Side-chain replacements in a minibinder against a Streptomycetaceae SH3 domain-containing protein

The surface that the binder covered on this SH3 domain-containing protein from Streptomycetaceae was made mostly of loops. It offered a small hydrophobic patch with exposed backbone groups and charged side chains around it. The binder was a helical protein of 81 residues. Every structure and effect described here was computed by a prediction model, and none was measured.

Target sequence: MTFRSSRRFAIVAAATMALAGSLMTASPALAAPPQPYGTVVAEHGTYAYAHTLVGSQRLAFLHYGAEVGLHCEVVGETVDGNRIWYELRDRIGGRLAWTPARWMRNTGRVPACSA

Starting binder sequence: SAEEPKREFVEDFEAYSEAVEADELTPEQLFRFGRAGMRYANAAPDNAEFIARVVRELRAKLEELEPEALDEFDEEMRRLQ

Computed backbone of the complex, before any changes:
């Protein structure tokens, strides 16, 4: 069967031989991070937390201006009037991570996390 | 004041997370965490929707582990409300 399982890799080979060449340019590398993502807009930065509340373990610091992949949003602890938290796309230390939406500006629609 | 209820809730949340990762979650932990959630929600009503989401997740976990305990869980959460 299929082109498919190896094909992406081969797709990469077949279609890519064409695609990759067209570019400037690392067009993908110059493009915004994969959607959706957010930028930390709080000058104090924010943290990635182990759960959707500020008292939970801090997994990483996200500095002002950091661009971070977002997976989905859920209701969590209210932070400065905002109850929305983003689950980060990438795990940190193998763990799911969340950050308050209050300190982020997302680039596009962030879907609700599935139950 | 919400300080003590929040501290207890955070402690149980951390314990829950660790138990889930270690595949050692127990019904007793689910009840304990649910009670802590209800007490925190009572003390900090702005977080009631968040806590409701947490309690629903705990109920789903309990259903997987010990479904015969669901009625007791629901009654206890309702009683604390």
């Amino acid at each position: 069967m299929t082109f498919r399982s190896s094909r992406r890799f081969a797709i990469v080979a077949a279609a890519t031989m064409a695609l990759a060449g067209s570019l400037m340019t690392a067009s993908p590398a110059l493009a915004a991070p994969p959607q959706p993502y957010g930028t930390v807009v709080a000058e104090h930065g924010t943290y990635a937390y182990a759960h959707t509340l500020v008292g939970s373990q801090r997994l990483a610091f996200l500095h002002y201006g950091a661009e971070v992949g977002l997976h989905c949003e859920v209701v969590g602890e209210t932070v400065d009037g905002n109850r929305i938290w983003y689950e980060l796309r990438d795990r940190i230390g193998g763990r799911l991570a969340w950050t308050p939406a209050r300190w982020m500006r997302n680039t596009g629609r962030v879907p609700a996390c599935s139950a | 004041s919400a300080e003590e209820p929040k501290r207890e809730f955070v402690e149980d949340f951390e314990a829950y997370s660790e138990a889930v990762e270690a595949d050692e979650l127990t019904p007793e932990q689910l009840f304990r965490f649910g009670r802590a959630g209800m007490r925190y929600a009572n003390a900090a009503p702005d977080n009631a929707e968040f806590i409701a989401r947490v309690v629903r997740e705990l109920r789903a976990k309990l259903e997987e582990l010990e479904p015969e305990a669901l009625d007791e869980f629901d009654e206890e959460m309702r009683r604390l409300q």

At the start, the binder's helix 1 lay along the target's His51 to Gln57, while helix 3 rested on Thr52, Leu53 and the stretch from Val74 to Thr78. Each variant was made from the best design so far, called the incumbent, and compared with it.

The first replacement, N47T, weakened predicted binding. The binder's Asn47 in helix 3 had rested against the target's Glu77 and hydrogen-bonded to the backbone of Thr78. The variant could not be placed reliably, so its contacts were unknown. Threonine is shorter and branches near the backbone, and it may have been unable to reproduce that bond.

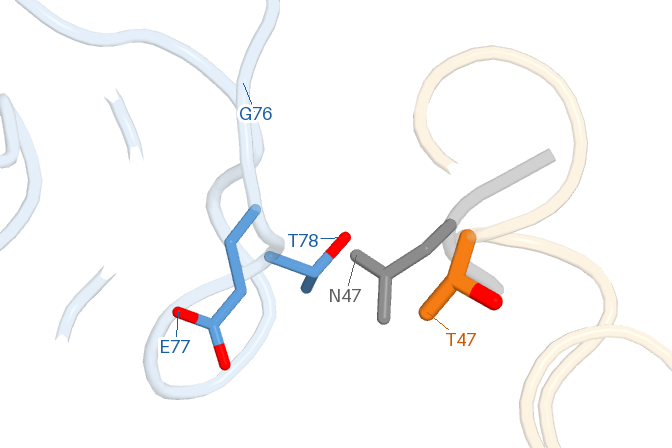
N47T near the target's Gly76, Glu77 and Thr78, with the old side chain in gray, the new one in orange and target residues in blue. These views use one predicted model apiece and draw its polar contacts as dashes; the description keeps to bonds found in a majority of the models.

Predicted binding was also weaker with F9E and S17H together. In helix 1, the binder's Phe9 had lain against the target's Leu53, whereas Ser17 only grazed His51 and Arg95. No dependable pose emerged. Putting a charge against a leucine was a plausible cost, but the bulkier histidine could also have contributed.

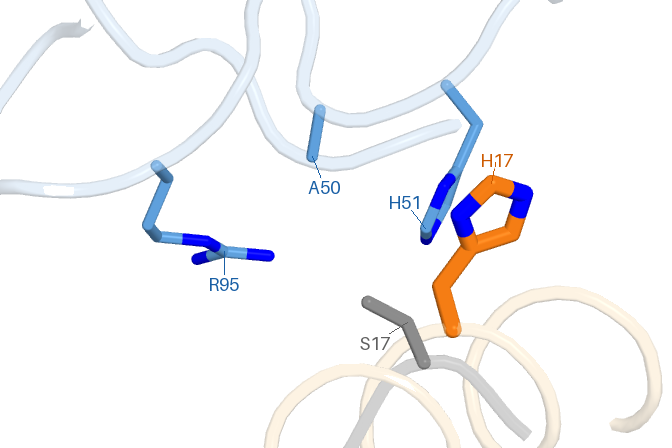
S17H near the target's Ala50, His51 and Arg95, with the variant laid onto the earlier pose.

E14Y gave weaker predicted binding. The binder's Glu14, in helix 1, had formed a hydrogen bond with the backbone of the target's Gln57. A carboxylate suits an exposed backbone NH, and a rigid tyrosine probably could not take its place, although the variant's placement was too uncertain to confirm this.

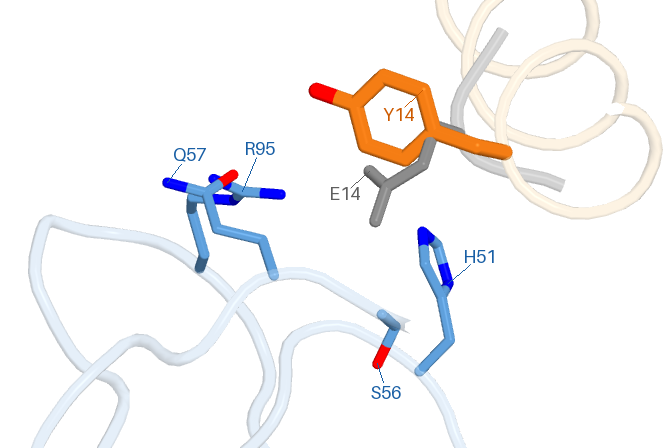
E14Y beside the target's His51, Ser56, Gln57 and Arg95.

The pair E18D and F50W strengthened predicted binding and became the incumbent. Binder position 18 had no lasting target contact before or after. In helix 3, Phe50 had covered the target's Thr52, Leu53, Val75, Gly76 and Glu77. Trp50 kept all but Thr52 and added a hydrogen bond to the Val75 backbone, which an indole NH can donate and a phenyl ring cannot. The pose shifted, taking the binder's Glu49 off Val75 and breaking the bonds from its Arg53 to Thr52 and Val75. Tryptophan was the likelier source of the gain, but it was not tested alone.

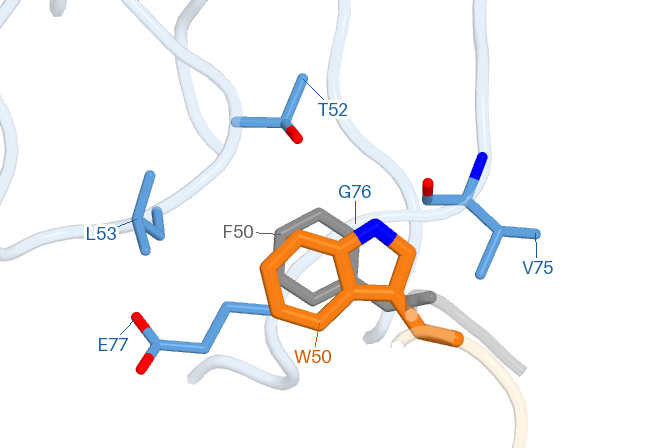
F50W among the target's Thr52, Leu53, Val75, Gly76 and Glu77.

With D46F, predicted binding weakened. Binder residue 46, in helix 3, only brushed the target's Thr78 as either aspartate or phenylalanine. The contacts did not explain the loss, though the ring evidently found no hydrophobic surface to cover.

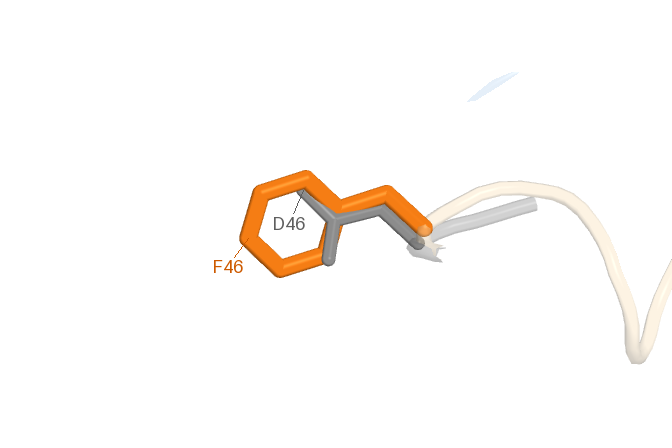
D46F, with no target residue close enough to be drawn.

F13V made predicted binding stronger and was carried forward. Like the phenylalanine before it, the binder's Val13 sat against the target's His51 and Leu53, now in a shifted pose. The smaller hydrophobic side chain may have let helix 1 settle more comfortably while serving the same partners.

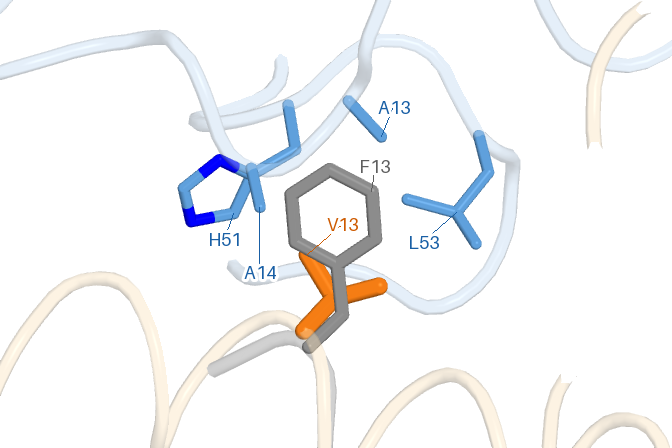
F13V near the target's Ala13, Ala14, His51 and Leu53, with the old binder laid onto the new pose.

Combining V55S and E57F in helix 3 left predicted binding much weaker. The binder's Glu57 had leaned on the target's Phe9, in the largely hydrophobic stretch near the target's N terminus. Phe57 did not keep that contact, and the pose moved. Position 55 had no steady target partner in either form, so any harm from serine was probably indirect, perhaps through poorer packing within the binder.

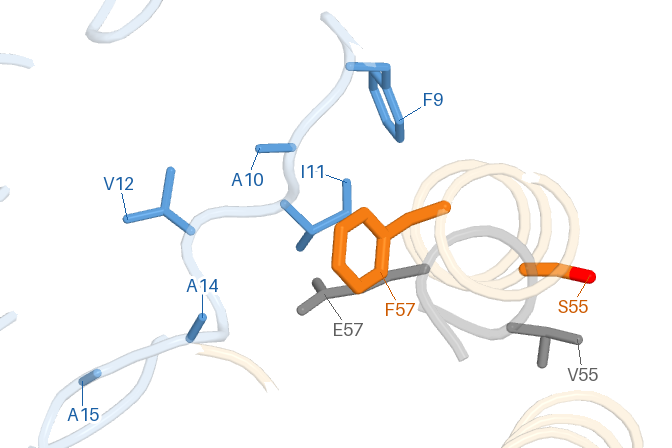
E57F and V55S, shown with the target's Phe9, Ala10, Ile11, Val12, Ala14 and Ala15.

Much weaker predicted binding also followed E21I with V54M. The binder's Glu21 in helix 1, paired with the target's Arg95 at the start, no longer had a steady partner in the incumbent, and isoleucine found none. In helix 3, Val54 had touched the target's Val12, a contact that the longer methionine lost as the pose changed. That loss may have mattered, but the replacements could not be separated.

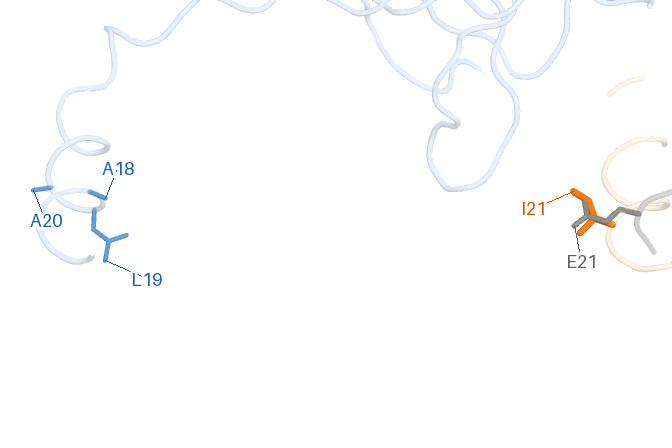
E21I near the target's Ala18, Leu19 and Ala20.

The variant carrying D23L and E57K was predicted to bind much more weakly. The binder's Asp23 lay in a loop without regular target contact, while Glu57 had rested on the target's Phe9. The model could not settle on a pose, leaving it unclear whether the new hydrophobic loop residue or the charge reversal did more harm.

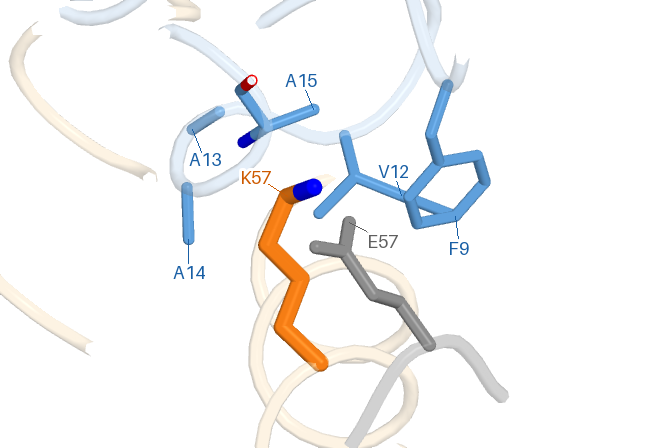
E57K near the target's Phe9, Val12, Ala13, Ala14 and Ala15, with the variant laid onto the earlier pose.

D46N plus E57D weakened predicted binding. The binder's Asn46 skimmed the target's Thr78 just as aspartate had, but Asp57 no longer reached the target's Phe9. As the pose shifted, the binder's Lys6 lost a hydrogen bond to the backbone of the target's Val54, and the binder's Val13 came off Leu53. These conservative replacements thus appeared to loosen helix 1, far from either of them in sequence.

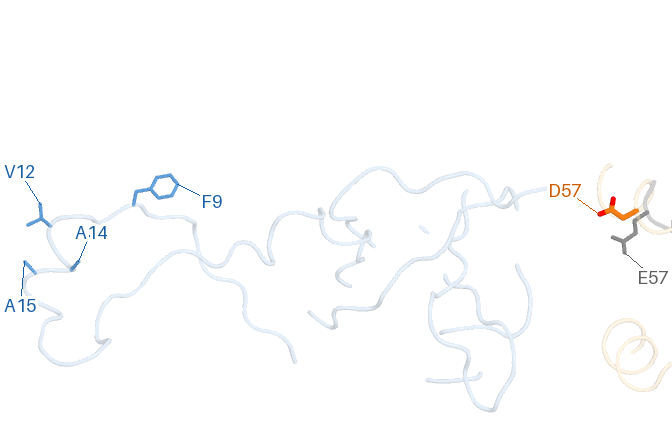
E57D beside the target's Phe9, Val12, Ala14 and Ala15.

For E14Q with E57W, predicted binding was much weaker. The replaced glutamates had supplied the bond to the target's Gln57 backbone and the contact with its Phe9, respectively. Neutral glutamine may have been a poorer acceptor, and tryptophan added considerable bulk, but without a trustworthy pose neither explanation could be checked.

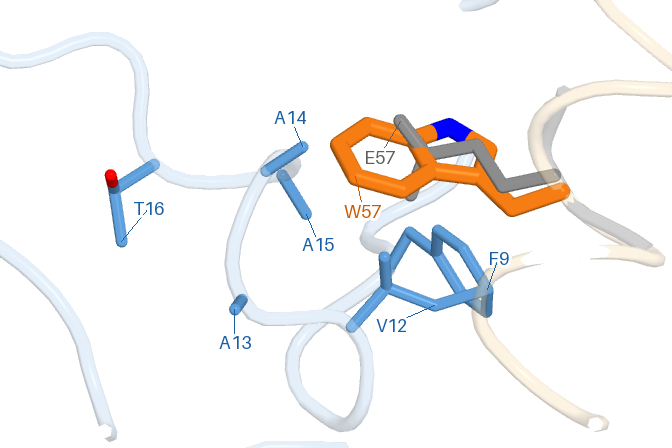
E57W near the target's Phe9 and Val12 through Thr16, with the variant laid onto the earlier pose.

Y40G on its own made predicted binding much weaker. The binder's Tyr40 had reached from helix 2 to hydrogen-bond with the target's Glu77, and the variant had no reliable placement. Glycine removed both the hydroxyl and the ring, and it also favors helices poorly, so the cost may have involved the binder's fold as well as the bond.

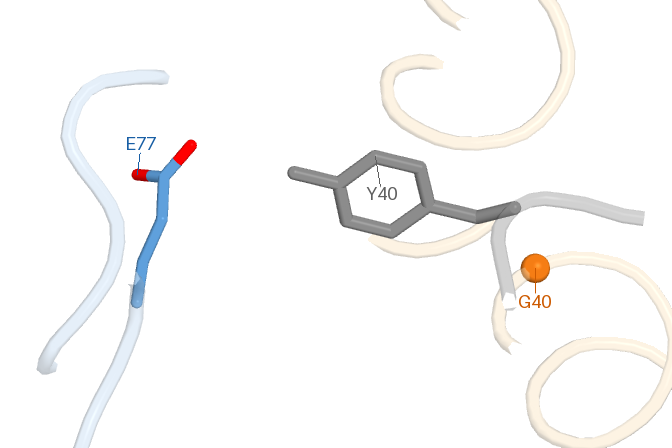
Y40G and the target's Glu77.

Pairing K6Q with E57W produced much weaker predicted binding. The binder's Lys6 in helix 1 had bonded to the target's Val54 backbone and formed a salt bridge with Glu77. Glutamine kept only a hydrogen bond to Glu77, while Trp57 met the target's Ala10 instead of its Phe9. In the altered pose, the binder's Val10 gained contact with Ser56, and Trp50 recovered a bond to the Val75 backbone that had lapsed in the incumbent. These gains apparently did not compensate. The lost charge was a reasonable suspect, but so was E57W.

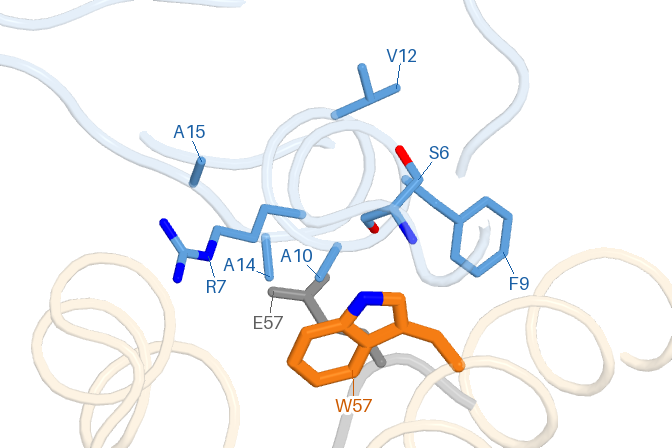
E57W among the target's Ser6, Arg7, Phe9, Ala10, Val12, Ala14 and Ala15.

Predicted binding became stronger with A2V and A36S, and this variant took over as incumbent. Neither binder position, in helices 1 and 2 respectively, held a steady target contact before or after. The pose shifted, but the contacts offered no explanation for the gain.

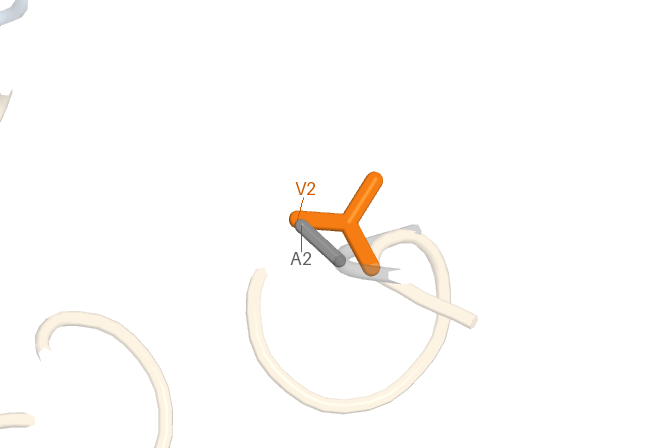
A2V, with no target residue near enough to be shown.

D46E together with R53N strengthened predicted binding, and both were kept. In the incumbent, the backbone of the binder's Asp46 was bonded to the target's Thr78. Glu46 preserved that bond and also lay against Thr78, plausibly thanks to its extra methylene group. The binder's Arg53 had by then only a glancing contact with Val75, so the shorter asparagine gave up little by losing it. The pose moved again, and either replacement could have contributed.

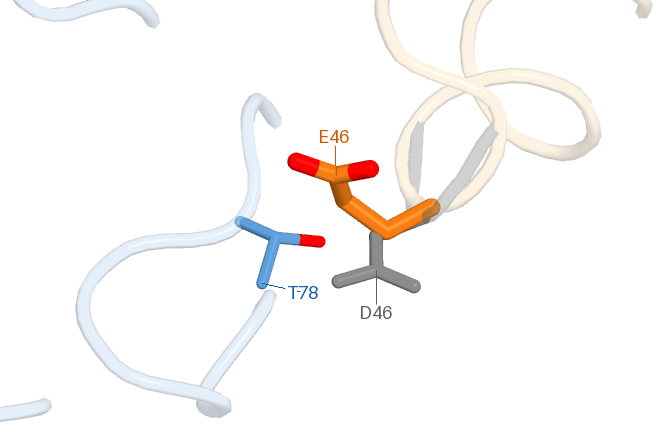
D46E beside the target's Thr78.

E3R with P5A gave weaker predicted binding. Both sites lay near the start of the binder's helix 1 and had no regular target contact in either design. The pose changed, but no contact accounted for the result.

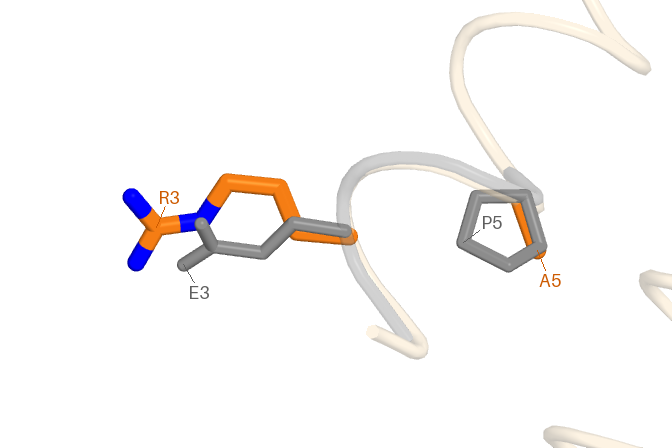
E3R and P5A, with the old binder laid onto the new pose and no target residue close enough to be drawn.

K6M and W50F together left predicted binding much weaker. The binder's Met6 scarcely reached the target's Glu77, and both the salt bridge and the bond to the Val54 backbone disappeared. Phe50 covered the same target residues as Trp50, namely Leu53, Val75, Gly76 and Glu77, in a shifted pose. The contact changes pointed toward the loss of lysine, although the smaller ring may have added to the cost.

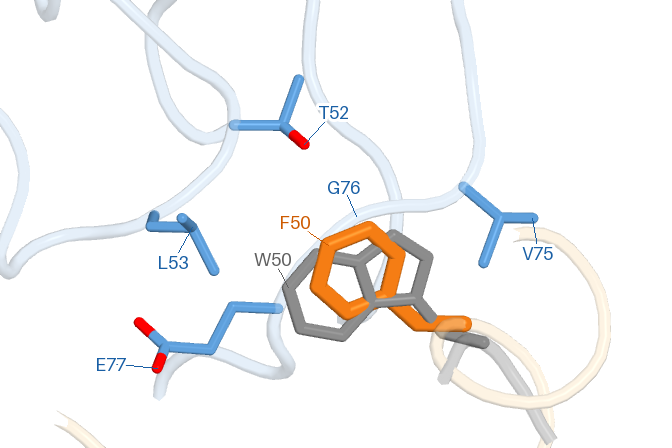
W50F against the target's Thr52, Leu53, Val75, Gly76 and Glu77.

E3R alone left predicted binding about the same, and the incumbent stayed. The pose shifted, but binder residue 3 still had no steady target partner. This suggested that the earlier loss with E3R and P5A came from removing the proline, or from the combination, perhaps by altering how helix 1 began.

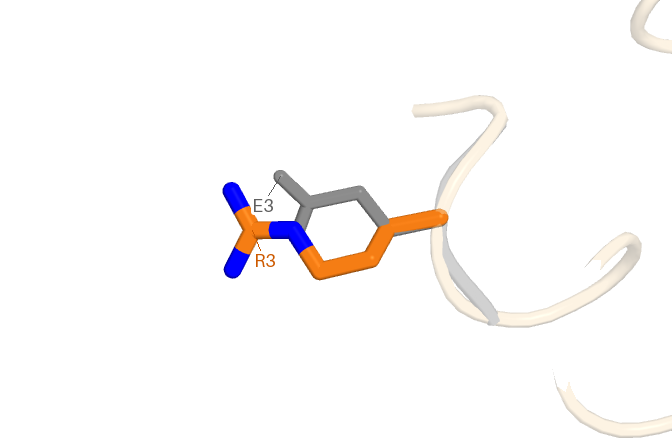
E3R, with the old binder laid onto the new pose and no target residue within drawing range.

The best design overall carried A2V, F13V, E18D, A36S, D46E, F50W and R53N. Its predicted binding was much stronger than that of the starting binder, and its interface was modelled with confidence.

Final binder sequence: SVEEPKREFVEDVEAYSDAVEADELTPEQLFRFGRSGMRYANAAPENAEWIANVVRELRAKLEELEPEALDEFDEEMRRLQ

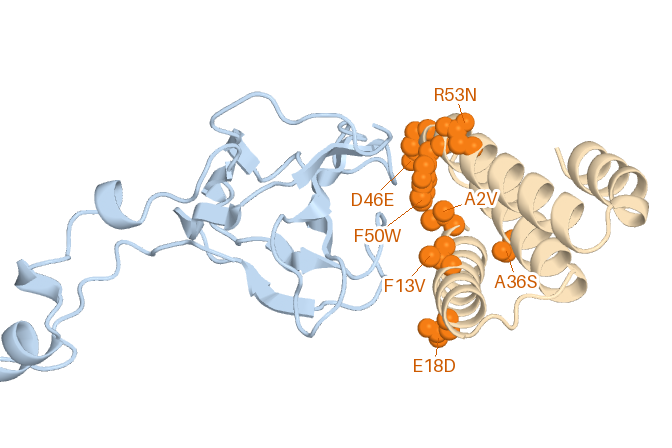
The whole final complex, with the target in pale blue, the binder in pale orange and side chains that differ from the start as orange spheres.

The predictions favored hydrophobic cover for the target's Leu53, supplied by the binder's Phe9, Val10, Val13 and Trp50. At position 13, valine was preferred to phenylalanine. Position 50 suited a large aromatic ring spreading across Val75, Gly76 and Glu77, with tryptophan favored only on the evidence of paired replacements.

Around that patch, the predictions favored polar partners. The target's Glu77 took a positive charge from the binder's Lys6, which also bonded to the Val54 backbone, and a hydrogen bond from Tyr40. The target's Thr78 was held by the binder's Glu46 and Asn47, its Gln57 backbone by Glu14, and its Arg83 by Glu49.

The clearest replacements to avoid were glycine at binder position 40, threonine at 47, tyrosine at 14 and phenylalanine at 46, each of which weakened predicted binding alone. Every variant that replaced the binder's Lys6, Phe9 or Glu57 also fared worse, though always with a second replacement present. Glu57 was not among the final interface contacts, so the case for keeping it rested on those paired results.